Designing a nanobody against adenine phosphoribosyltransferase

This site on an actinomycete adenine phosphoribosyltransferase mixes oily side chains with charged groups and loop backbone. A binder has to cover the nonpolar patches while giving hydrogen-bond partners to the polar atoms it shields from water. All structures and binding effects described here are predictions from a model, not laboratory findings.

Target sequence: MSGPVGDAGAEVAATVSTGMRDVQDFPLPGVLFKDISPLLADPQAFGMAVRALADAARAAGGVDLVSGVEARGFVLAAALANELNCGLVLVRKAGKLPPPTVTREYQLEYGTAVLEVPLGVLDGRRVYVVDDVLATGGTLAAATQLLTEAGAEISGTGVLLEIGFLNGRAALSGLSGSSGPRVTALLRV

Starting nanobody: QVQLQESGGGLVQAGGSLRLSCAASGQTSSIGLTGWFRQAPGKEREFVALILSGNGNTYYADSVQGRFTISRDNAETTVYLQMNSLKPEDTAVYYCAAGRLILGISSGLFAYWGQGTQVTVSS

A model of the two together, with the target as the first chain:
């Protein structure tokens, strides 16, 4: 009898797993949408997930800002920043933040992303990056690179769910020249 | 709606080869990735291989790396799994699975699954 696996222990992994539901063919045919509303609406489950991410962020060293990628990464980042008593910075698709911004285009395995972050708030700041799902790692790698180009030091990355066989952690390694920031996934499948 | 049909399973001696096929029908334009999973008796279903339609990138489980090759035909409606140097441990029901990834949408991978094809590797 095996249970859910994740970097924050079996109880957290089981909680995240129970708090997600699959919605077939949403929003478009062929997509298996990961709905996290059950997790977010359950204060015990949501609190446990945020505390687990906060523990991982603290273990990575000091954190000045939490960053999230739109859209569901914002919700996690805001809750985590509040838990850590630190600030928040958003990574958005181009055109959604007021200037001045740092903007970069990234080629991903399933499309092109143009992302941006605010100019002038990240220089020298240690940033912990969060999102809900780590798949190929392309989006998080793009976000991490963009934050670094804007002056941030990336302390680590946290996600609710990692799809392990896509090796998304490898896409995040080597950023900033060495082994890259630590990745924590509360649930790995 | 997409239907997936596996074929090419059977009995083979260790060291031998088989080629599995996964034919897709229906709204096949909704497929952006196709993969293979397998399930041995009494074990959890496990990942074998994956191919992305857009760039053709492939991913393999460590246990099959270097022995199995995933590919697709020119029409992109059939995906193959070439299995070489087969071992008794490769004995399992092999399932084809397919889905779509969209930038900015957090999702799993596989909305569609086939019924499976048996592969038996005798020692």
């Amino acid at each position: 009898m095996s249970g859910p696996v994740g970097d924050a222990g079996a109880e957290v992994a089981a909680t995240v797993s129970t708090g997600m539901r699959d919605v077939q063919d949403f929003p478009l045919p062929g997509v298996l949408f990961k709905d996290i509303s059950p997790l977010l609406a359950d204060p015990q489950a949501f609190g446990m997930a945020v505390r687990a991410l906060a523990d991982a962020a603290r273990a990575a060293g000091g954190v000045d800002l939490v960053s999230g990628v739109e859209a569901r990464g914002f919700v996690l980042a805001a809750a985590l920043a509040n838990e850590l008593n630190c600030g928040l910075v958003l990574v958005r698709k181009a055109g959604k933040l007021p200037p001045p911004t740092v903007t970069r285009e990234y080629q991903l395995e399933y499309g092109t992303a143009v992302l941006e972050v605010p100019l002038g708030v990240l220089d020298g700041r240690r940033v912990y990056v969060v999102d809900d799902v780590l798949a190929t790692g392309g989006t998080l790698a793009a976000a991490t690179q963009l934050l670094t180009e804007a002056g941030a030091e990336i302390s680590g990355t946290g996600v609710l769910l990692e799809i392990g066989f896509l090796n998304g952690r490898a896409a995040l390694s080597g950023l900033s020249g060495s082994s890259g920031p630590r990745v924590t996934a509360l649930l790995r499948v | 709606q997409v239907q997936l049909q596996e074929s090419g399973g059977g009995l083979v001696q260790a060291g031998g080869s088989l080629r599995l096929s996964c034919a897709a029908s229906g709204q096949t334009s909704s497929i952006g990735l196709t993969g293979w999973f397998r399930q041995a008796p009494g074990k959890e279903r496990e990942f074998v291989a994956l191919i992305l339609s857009g760039n053709g990138n492939t991913y393999y489980a460590d246990s099959v790396q270097g022995r199995f090759t995933i590919s697709r035909d020119n029409a992109e409606t059939t995906v193959y799994l070439q299995m070489n140097s087969l071992k008794p441990e490769d004995t399992a029901v092999y399932y084809c699975a397919a889905g779509r990834l969209i930038l900015g949408i957090s999702s799993g991978l596989f909305a569609y699954w086939g019924q499976g094809t048996q592969v038996t590797v005798s020692s």

Residues are numbered sequentially along each chain, without an antibody numbering scheme. The nanobody's CDR3 loop supplies most of the starting interface, while CDR2 gathers around target Glu109 and the framework residues Phe37 and Phe47 meet target Phe165. Every mutation is in the binder, and each variant is built on, and compared with, the best design so far.

Variant 1. In CDR3, p.Ile105Arg replaces a side chain resting on target Pro27 and Phe33, and p.Ser107Val replaces one that only grazes target Val31 to Lys34, Val133 and Ile163. The modelled interface deteriorates sharply, and no reliable binding arrangement emerges. Placing a charge against proline and phenylalanine is a plausible cause, although the two mutations cannot be judged separately.

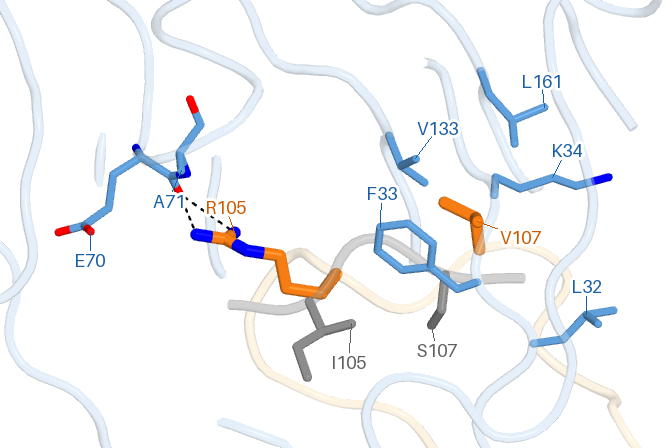
Binder p.Ile105Arg and p.Ser107Val near target Leu32, Phe33 and Lys34; in all close-ups, old side chains are gray, new ones orange and target residues blue. Each close-up shows one of several predicted models, with close polar atoms joined by dashes; some don't hold up in repeat predictions, and the text doesn't count them.

Variant 2. This CDR3 variant combines p.Ser106Met and p.Leu109Phe. Ser106 hydrogen-bonds to target Asp132, pairs backbone to backbone with Lys34 and touches Val133; Leu109 lies against target Ile163, Phe165 and Leu166. The pair is expected to hurt. Met106 reaches more of the target, including Met20, Ile36 and Leu161, but loses the Asp132 bond, while Phe109 trades target Phe165 for Ala135. Binder Tyr59 also loses its bond to target Glu109. The extra packing apparently fails to repay these losses.

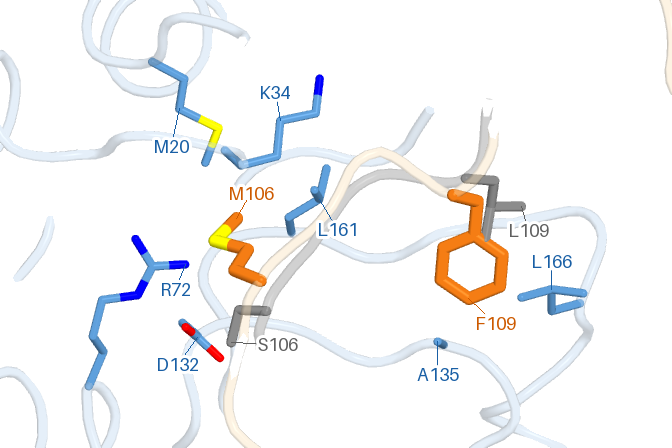
Binder p.Ser106Met and p.Leu109Phe with target Met20, Lys34, Asp132, Ala135 and Leu166.

Variant 3. On its own, p.Ser106Tyr puts a phenol in place of the small hydroxyl side chain bonded to target Asp132. The modelled interface deteriorates. Tyr106 keeps the backbone pairing with target Lys34 and leans on Arg72, Asp132 and Val133, but makes no bond to the carboxylate. Its hydroxyl probably sits too far from the backbone to do serine's job.

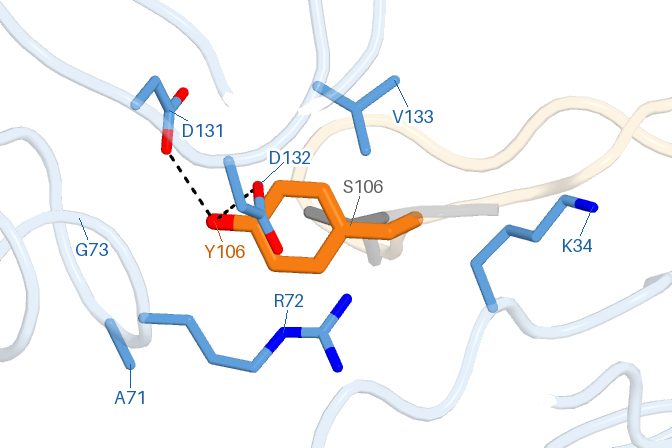
Binder p.Ser106Tyr with target Lys34, Arg72, Asp132 and Val133.

Variant 4. The CDR3 mutation p.Leu103Val shortens a side chain that contacts target Tyr110 and Ala113. This is expected to help, and the variant becomes the best design so far. Val103 retains both partners and adds target Leu108 and Gly111. A compact, branched side chain seems to settle more closely into this turn of the target.

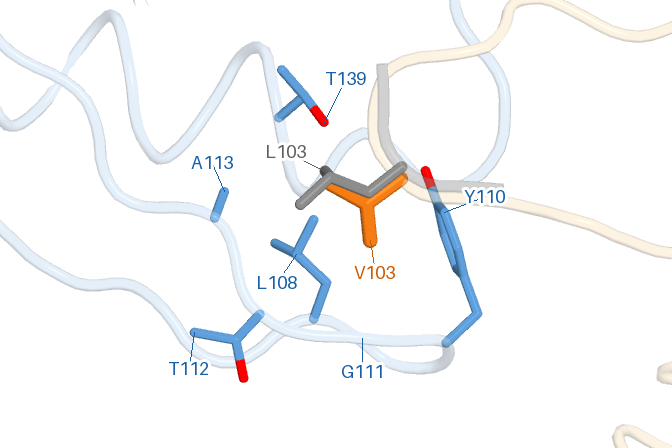
Binder p.Leu103Val with target Leu108, Tyr110, Gly111 and Ala113.

Variant 5. Nearby in CDR3, Leu101 lies against target Tyr110, and p.Leu101Lys gives it a longer, charged side chain. The change is expected to hurt badly, with the model unable to place the nanobody confidently. Lysine can interact favorably with aromatic rings, but here leucine's nonpolar bulk may be the better cover for the tyrosine.

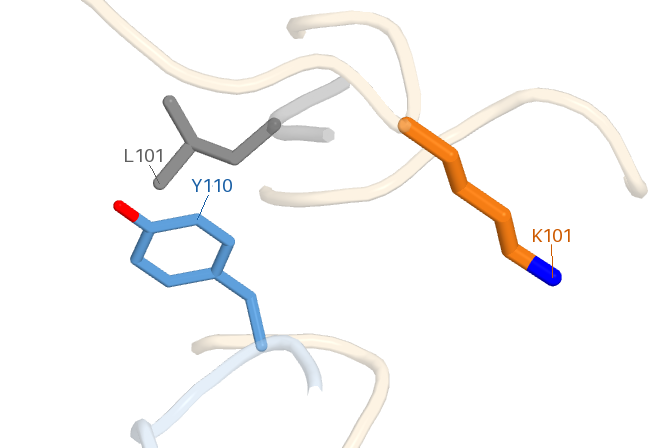
Binder p.Leu101Lys beside target Tyr110, overlaid on the earlier design's pose.

Variant 6. With p.Ser106Trp, an indole replaces the CDR3 serine that bonds to target Asp132 and Lys34. A large deterioration of the modelled interface follows. Trp106 keeps only the contact with target Val133, and binder Asn57 loses its bond to target Glu109. Methionine, tyrosine and tryptophan all forfeit the Asp132 bond, and the bulkiest probably displaces the loop backbone too.

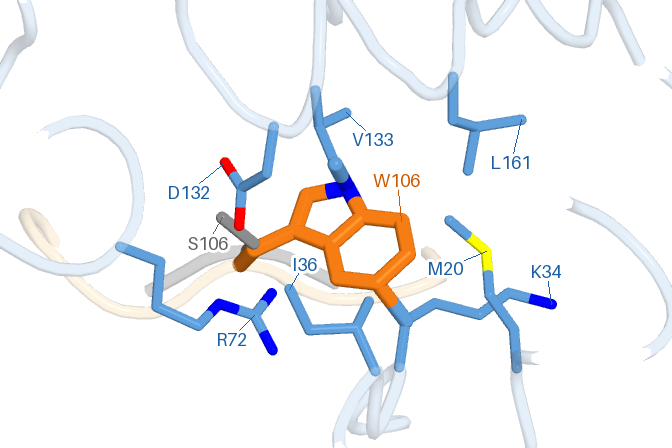
Binder p.Ser106Trp with target Lys34, Arg72, Asp132 and Val133.

Variant 7. Here p.Ser30Lys alters a CDR1 contact with target Pro29, and p.Phe110Ser removes a CDR3 ring that rests on target Phe165. Together they are expected to hurt severely, and the nanobody's placement becomes uncertain. Losing the aromatic contact could explain this, but so could crowding by the lysine.

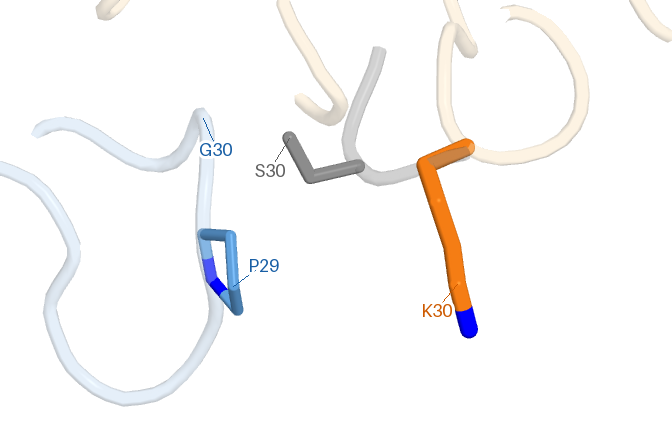
Binder p.Ser30Lys beside target Pro29 and Gly30.

Variant 8. The mutations p.Phe110Arg and p.Ala111Pro change CDR3 neighbors. Phe110 meets target Phe165, while Ala111 touches target Gln24 and Gly30 and hydrogen-bonds to Gln24 through its backbone. The modelled interface deteriorates greatly, leaving no dependable complex. Arginine brings charge to a nonpolar contact, and proline restricts the backbone and removes its amide hydrogen; either could be responsible.

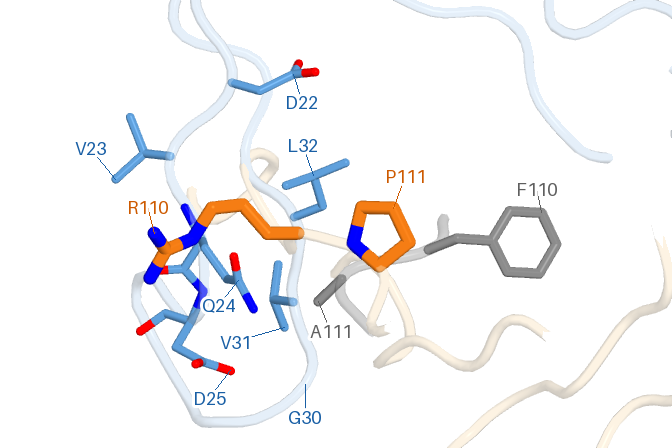
Binder p.Phe110Arg and p.Ala111Pro near target Gln24, Gly30 and Leu32, overlaid on the earlier design's pose.

Variant 9. In CDR2, p.Tyr59Asp replaces a residue that hydrogen-bonds to target Glu109 and packs against Leu166. It is expected to hurt a great deal. Asp59 makes no lasting contact with the target. It likely lacks the reach for either of tyrosine's roles, and its negative charge is a poor match for the glutamate.

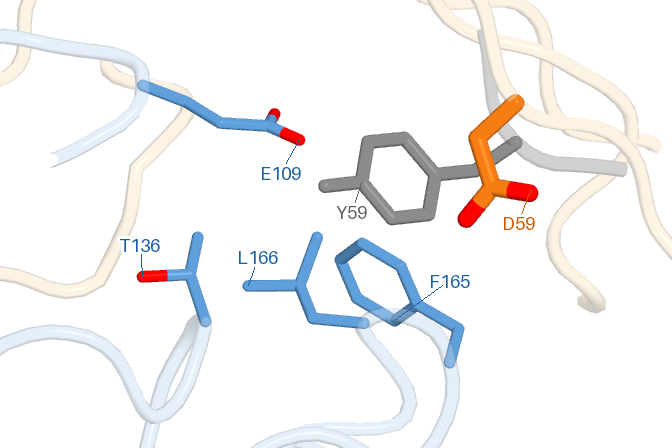
Binder p.Tyr59Asp with target Glu109 and Leu166.

Variant 10. Two CDR3 residues change through p.Val103Thr and p.Ile105Ala. Val103 sits against target Leu108, Tyr110, Gly111 and Ala113, and Ile105 against target Pro27 and Phe33. The modelled interface deteriorates steeply. Thr103 merely brushes target Tyr110 and Thr112, and Ala105 hardly reaches Pro27. Binder Asn55 gains a bond to target Glu109 and binder Ile102 a contact with Pro27, but these apparently cannot offset the lost nonpolar packing.

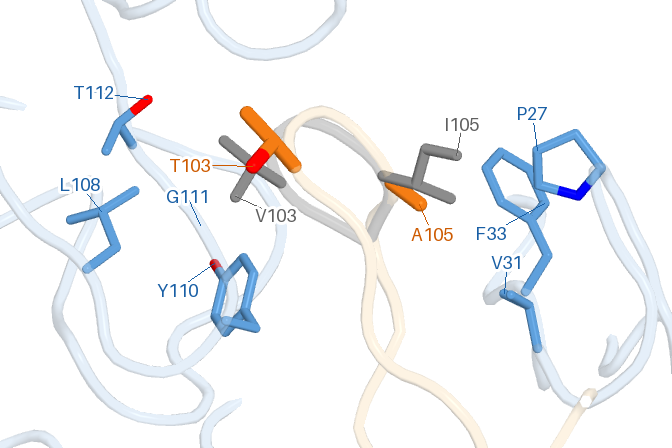
Binder p.Val103Thr and p.Ile105Ala with target Pro27, Phe33, Leu108 and Tyr110.

Variant 11. At the end of CDR3, Tyr112 packs against and hydrogen-bonds to both target Asp25 and the Gly30 backbone. Exchanging its ring through p.Tyr112His is expected to hurt heavily, and the model settles on no credible arrangement. Histidine is also aromatic and polar, but may be too short to reach the same partners.

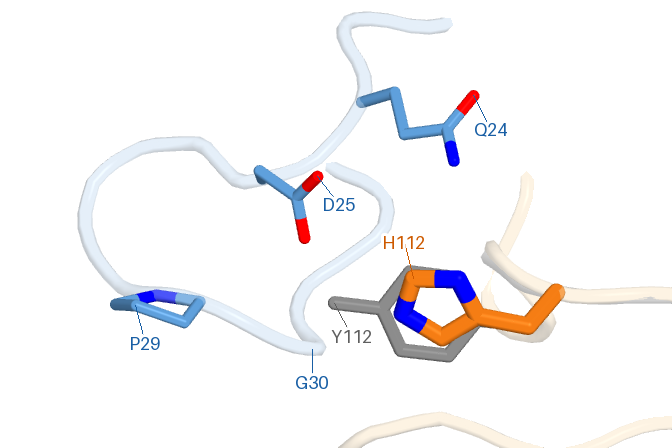
Binder p.Tyr112His near target Asp25 and Gly30, overlaid on the earlier design's pose.

Variant 12. The CDR3 mutation p.Ile105Met puts an unbranched, still nonpolar side chain at the contact with target Pro27 and Phe33. The modelled interface deteriorates. Met105 keeps Pro27 but loses Phe33, and binder Ser106 no longer pairs with the backbone of target Lys34. Shape seems to matter as well as hydrophobicity, with isoleucine perhaps steadying this stretch of loop.

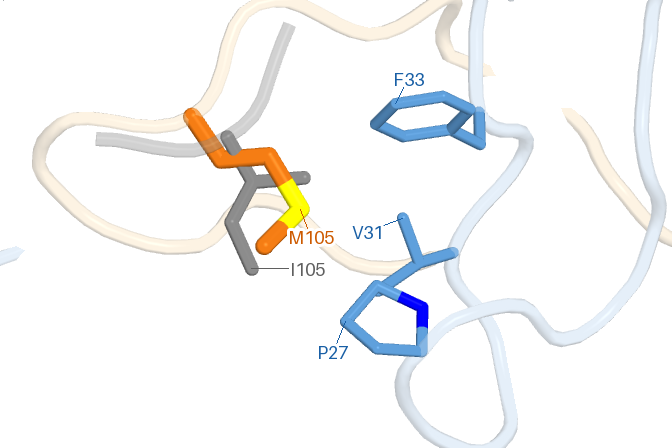
Binder p.Ile105Met with target Pro27, Val31 and Phe33.

Variant 13. This variant pairs p.Arg100Lys with p.Tyr112Leu in CDR3. Arg100 bonds to the backbone of target Pro29 and Gly30 and touches Leu28, Gly30 and Val31; Tyr112 bonds to target Asp25 and Gly30. The combination is expected to hurt greatly, and no trustworthy complex is obtained. Lysine keeps the charge without arginine's spread of hydrogen-bond donors, and leucine has no hydroxyl, so both may loosen the hold on the same target loop.

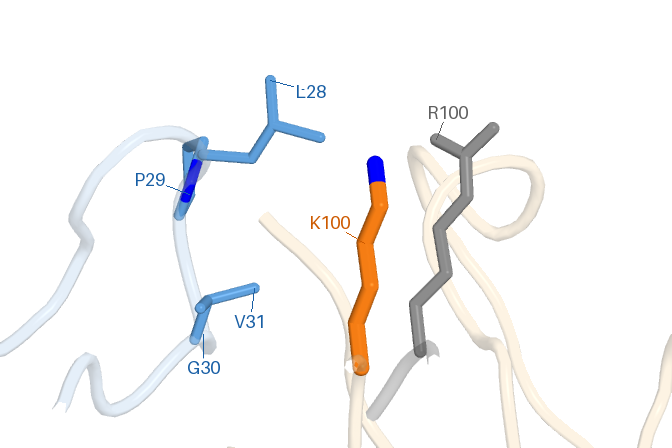
Binder p.Arg100Lys with target Leu28, Pro29, Gly30 and Val31.

Variant 14. In CDR2, p.Tyr59Ile replaces the partner of target Glu109 and Leu166; in CDR3, p.Ala111Ser adds a hydroxyl to the residue contacting target Gln24 and Gly30. The modelled interface deteriorates drastically, with the binder's position left in doubt. Like aspartate, isoleucine cannot reproduce tyrosine's bond to the glutamate, which is a likely contributor. The serine's share is unknown.

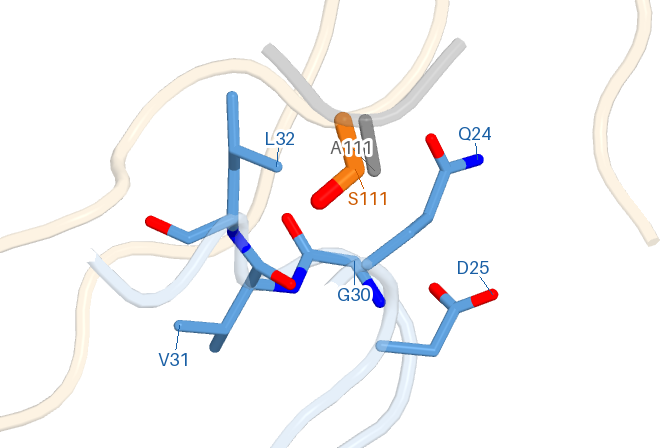
Binder p.Ala111Ser with target Gln24 and Gly30.

Variant 15. The CDR2 mutation p.Leu50Ile reshapes a residue that skims target Phe165 and Leu166, while p.Phe110Trp enlarges the CDR3 ring lying on Phe165. These are expected to hurt substantially, and the model finds no convincing way to seat the nanobody. Crowding around target Phe165 is possible. Every replacement of binder Phe110 comes with a second mutation, however, so its own importance remains unproven.

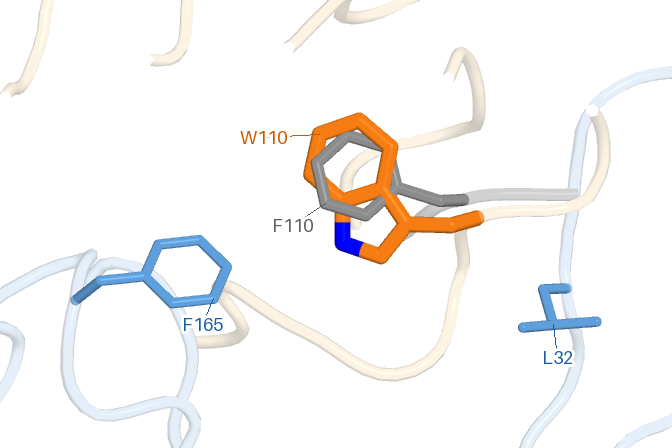
Binder p.Phe110Trp near target Leu32 and Phe165, overlaid on the earlier design's pose.

Variant 16. Through p.Ser107Thr, a methyl group joins the CDR3 serine that lightly touches target Val31 and its surroundings. The modelled interface is essentially unchanged, and the serine stays. Thr107 packs against Val31 without evident benefit. This tolerance of branching hints that the arginine was the larger problem in variant 1, though valine alone is untested.

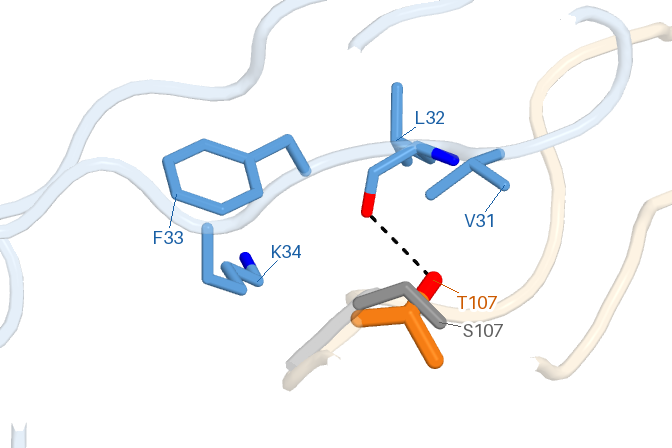
Binder p.Ser107Thr with target Val31, Leu32, Phe33 and Lys34.

Variant 17. In CDR2, p.Leu52Phe introduces a ring where leucine rests on target Glu109. The modelled interface improves, and this becomes the best design so far, retaining Val103. Phe52 keeps Glu109 and extends to target Thr136, while binder Leu50 now packs against target Phe165. The broader side chain probably fills space that leucine leaves open.

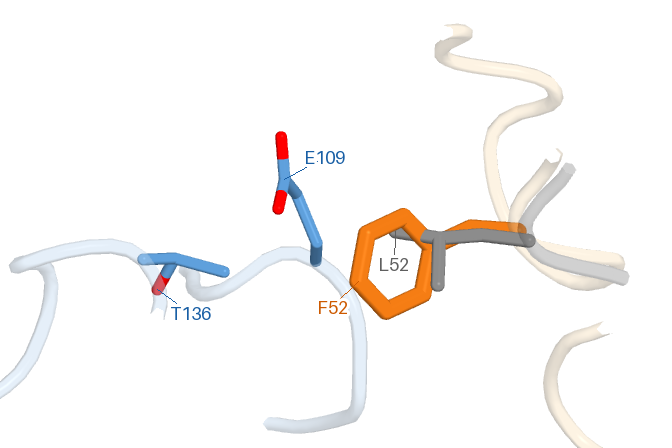
Binder p.Leu52Phe with target Glu109 and Thr136.

Variant 18. The CDR2 mutation p.Asn57Thr replaces a residue that touches and hydrogen-bonds to target Glu109, and p.Gly108Met adds a side chain where CDR3 pairs with the backbone of target Leu32. The pair is expected to help, and both are kept. Met108 preserves the pairing and packs against target Leu32, Lys34 and Ile163, while Thr57 touches Glu109 without the bond. Binder Phe52 gains target Tyr110, although binder Leu50 and Ala111 lose their packing on target Phe165 and Gln24, respectively. Methionine filling a vacant nonpolar space is a reasonable explanation, but neither mutation is tested alone.

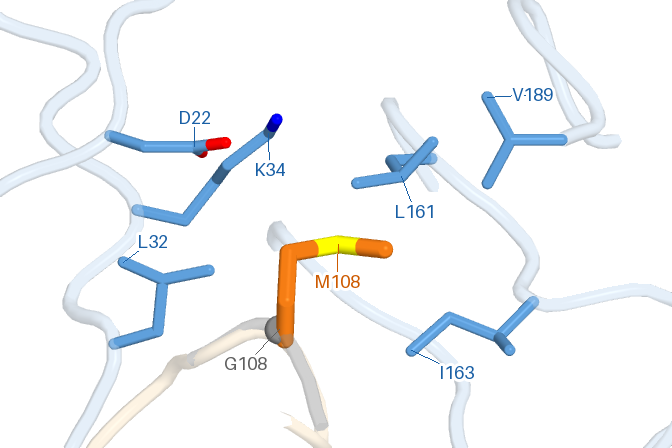
Binder p.Gly108Met with target Leu32, Lys34, Leu161 and Ile163.

The best design overall carries p.Leu52Phe, p.Asn57Thr, p.Leu103Val and p.Gly108Met. Its modelled interface is confidently placed and greatly improved over the starting one.

Final nanobody: QVQLQESGGGLVQAGGSLRLSCAASGQTSSIGLTGWFRQAPGKEREFVALIFSGNGTTYYADSVQGRFTISRDNAETTVYLQMNSLKPEDTAVYYCAAGRLIVGISSMLFAYWGQGTQVTVSS

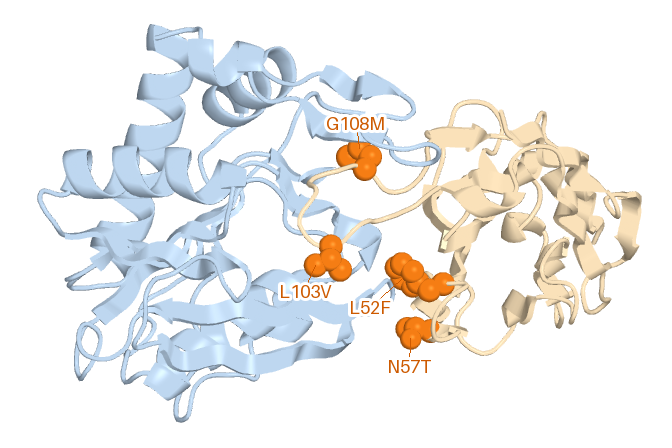
The final complex, with the target pale blue, the binder pale orange and side chains that differ from the start as orange spheres.

For this target, the predictions favor a CDR3 with closely fitted nonpolar side chains: binder Leu101 on target Tyr110, compact Val103 in the turn from target Leu108 to Ala113, and branched Ile105 on target Pro27 and Phe33. They also favor aromatic Phe52 in CDR2, reaching toward target Thr136. With less certainty, because the evidence comes from paired mutations, they support binder Met108 against target Leu32 and Ile163, and keeping binder Leu109 and Phe110 near target Phe165.

The favored polar contacts appear to depend on reach. Binder Ser106 suits target Asp132, Tyr59 spans to target Glu109, and Tyr112, probably with Arg100, holds the target loop from Asp25 to Gly30. Binder positions 106 and 108 should keep their backbone pairing with target Lys34 and Leu32, while position 107 accepts serine or threonine. The predictions argue against bulk at binder position 106, shorter substitutes for these tyrosines, and charged or polar side chains at the nonpolar CDR3 contacts. Added packing looks most promising where it leaves those key hydrogen bonds intact.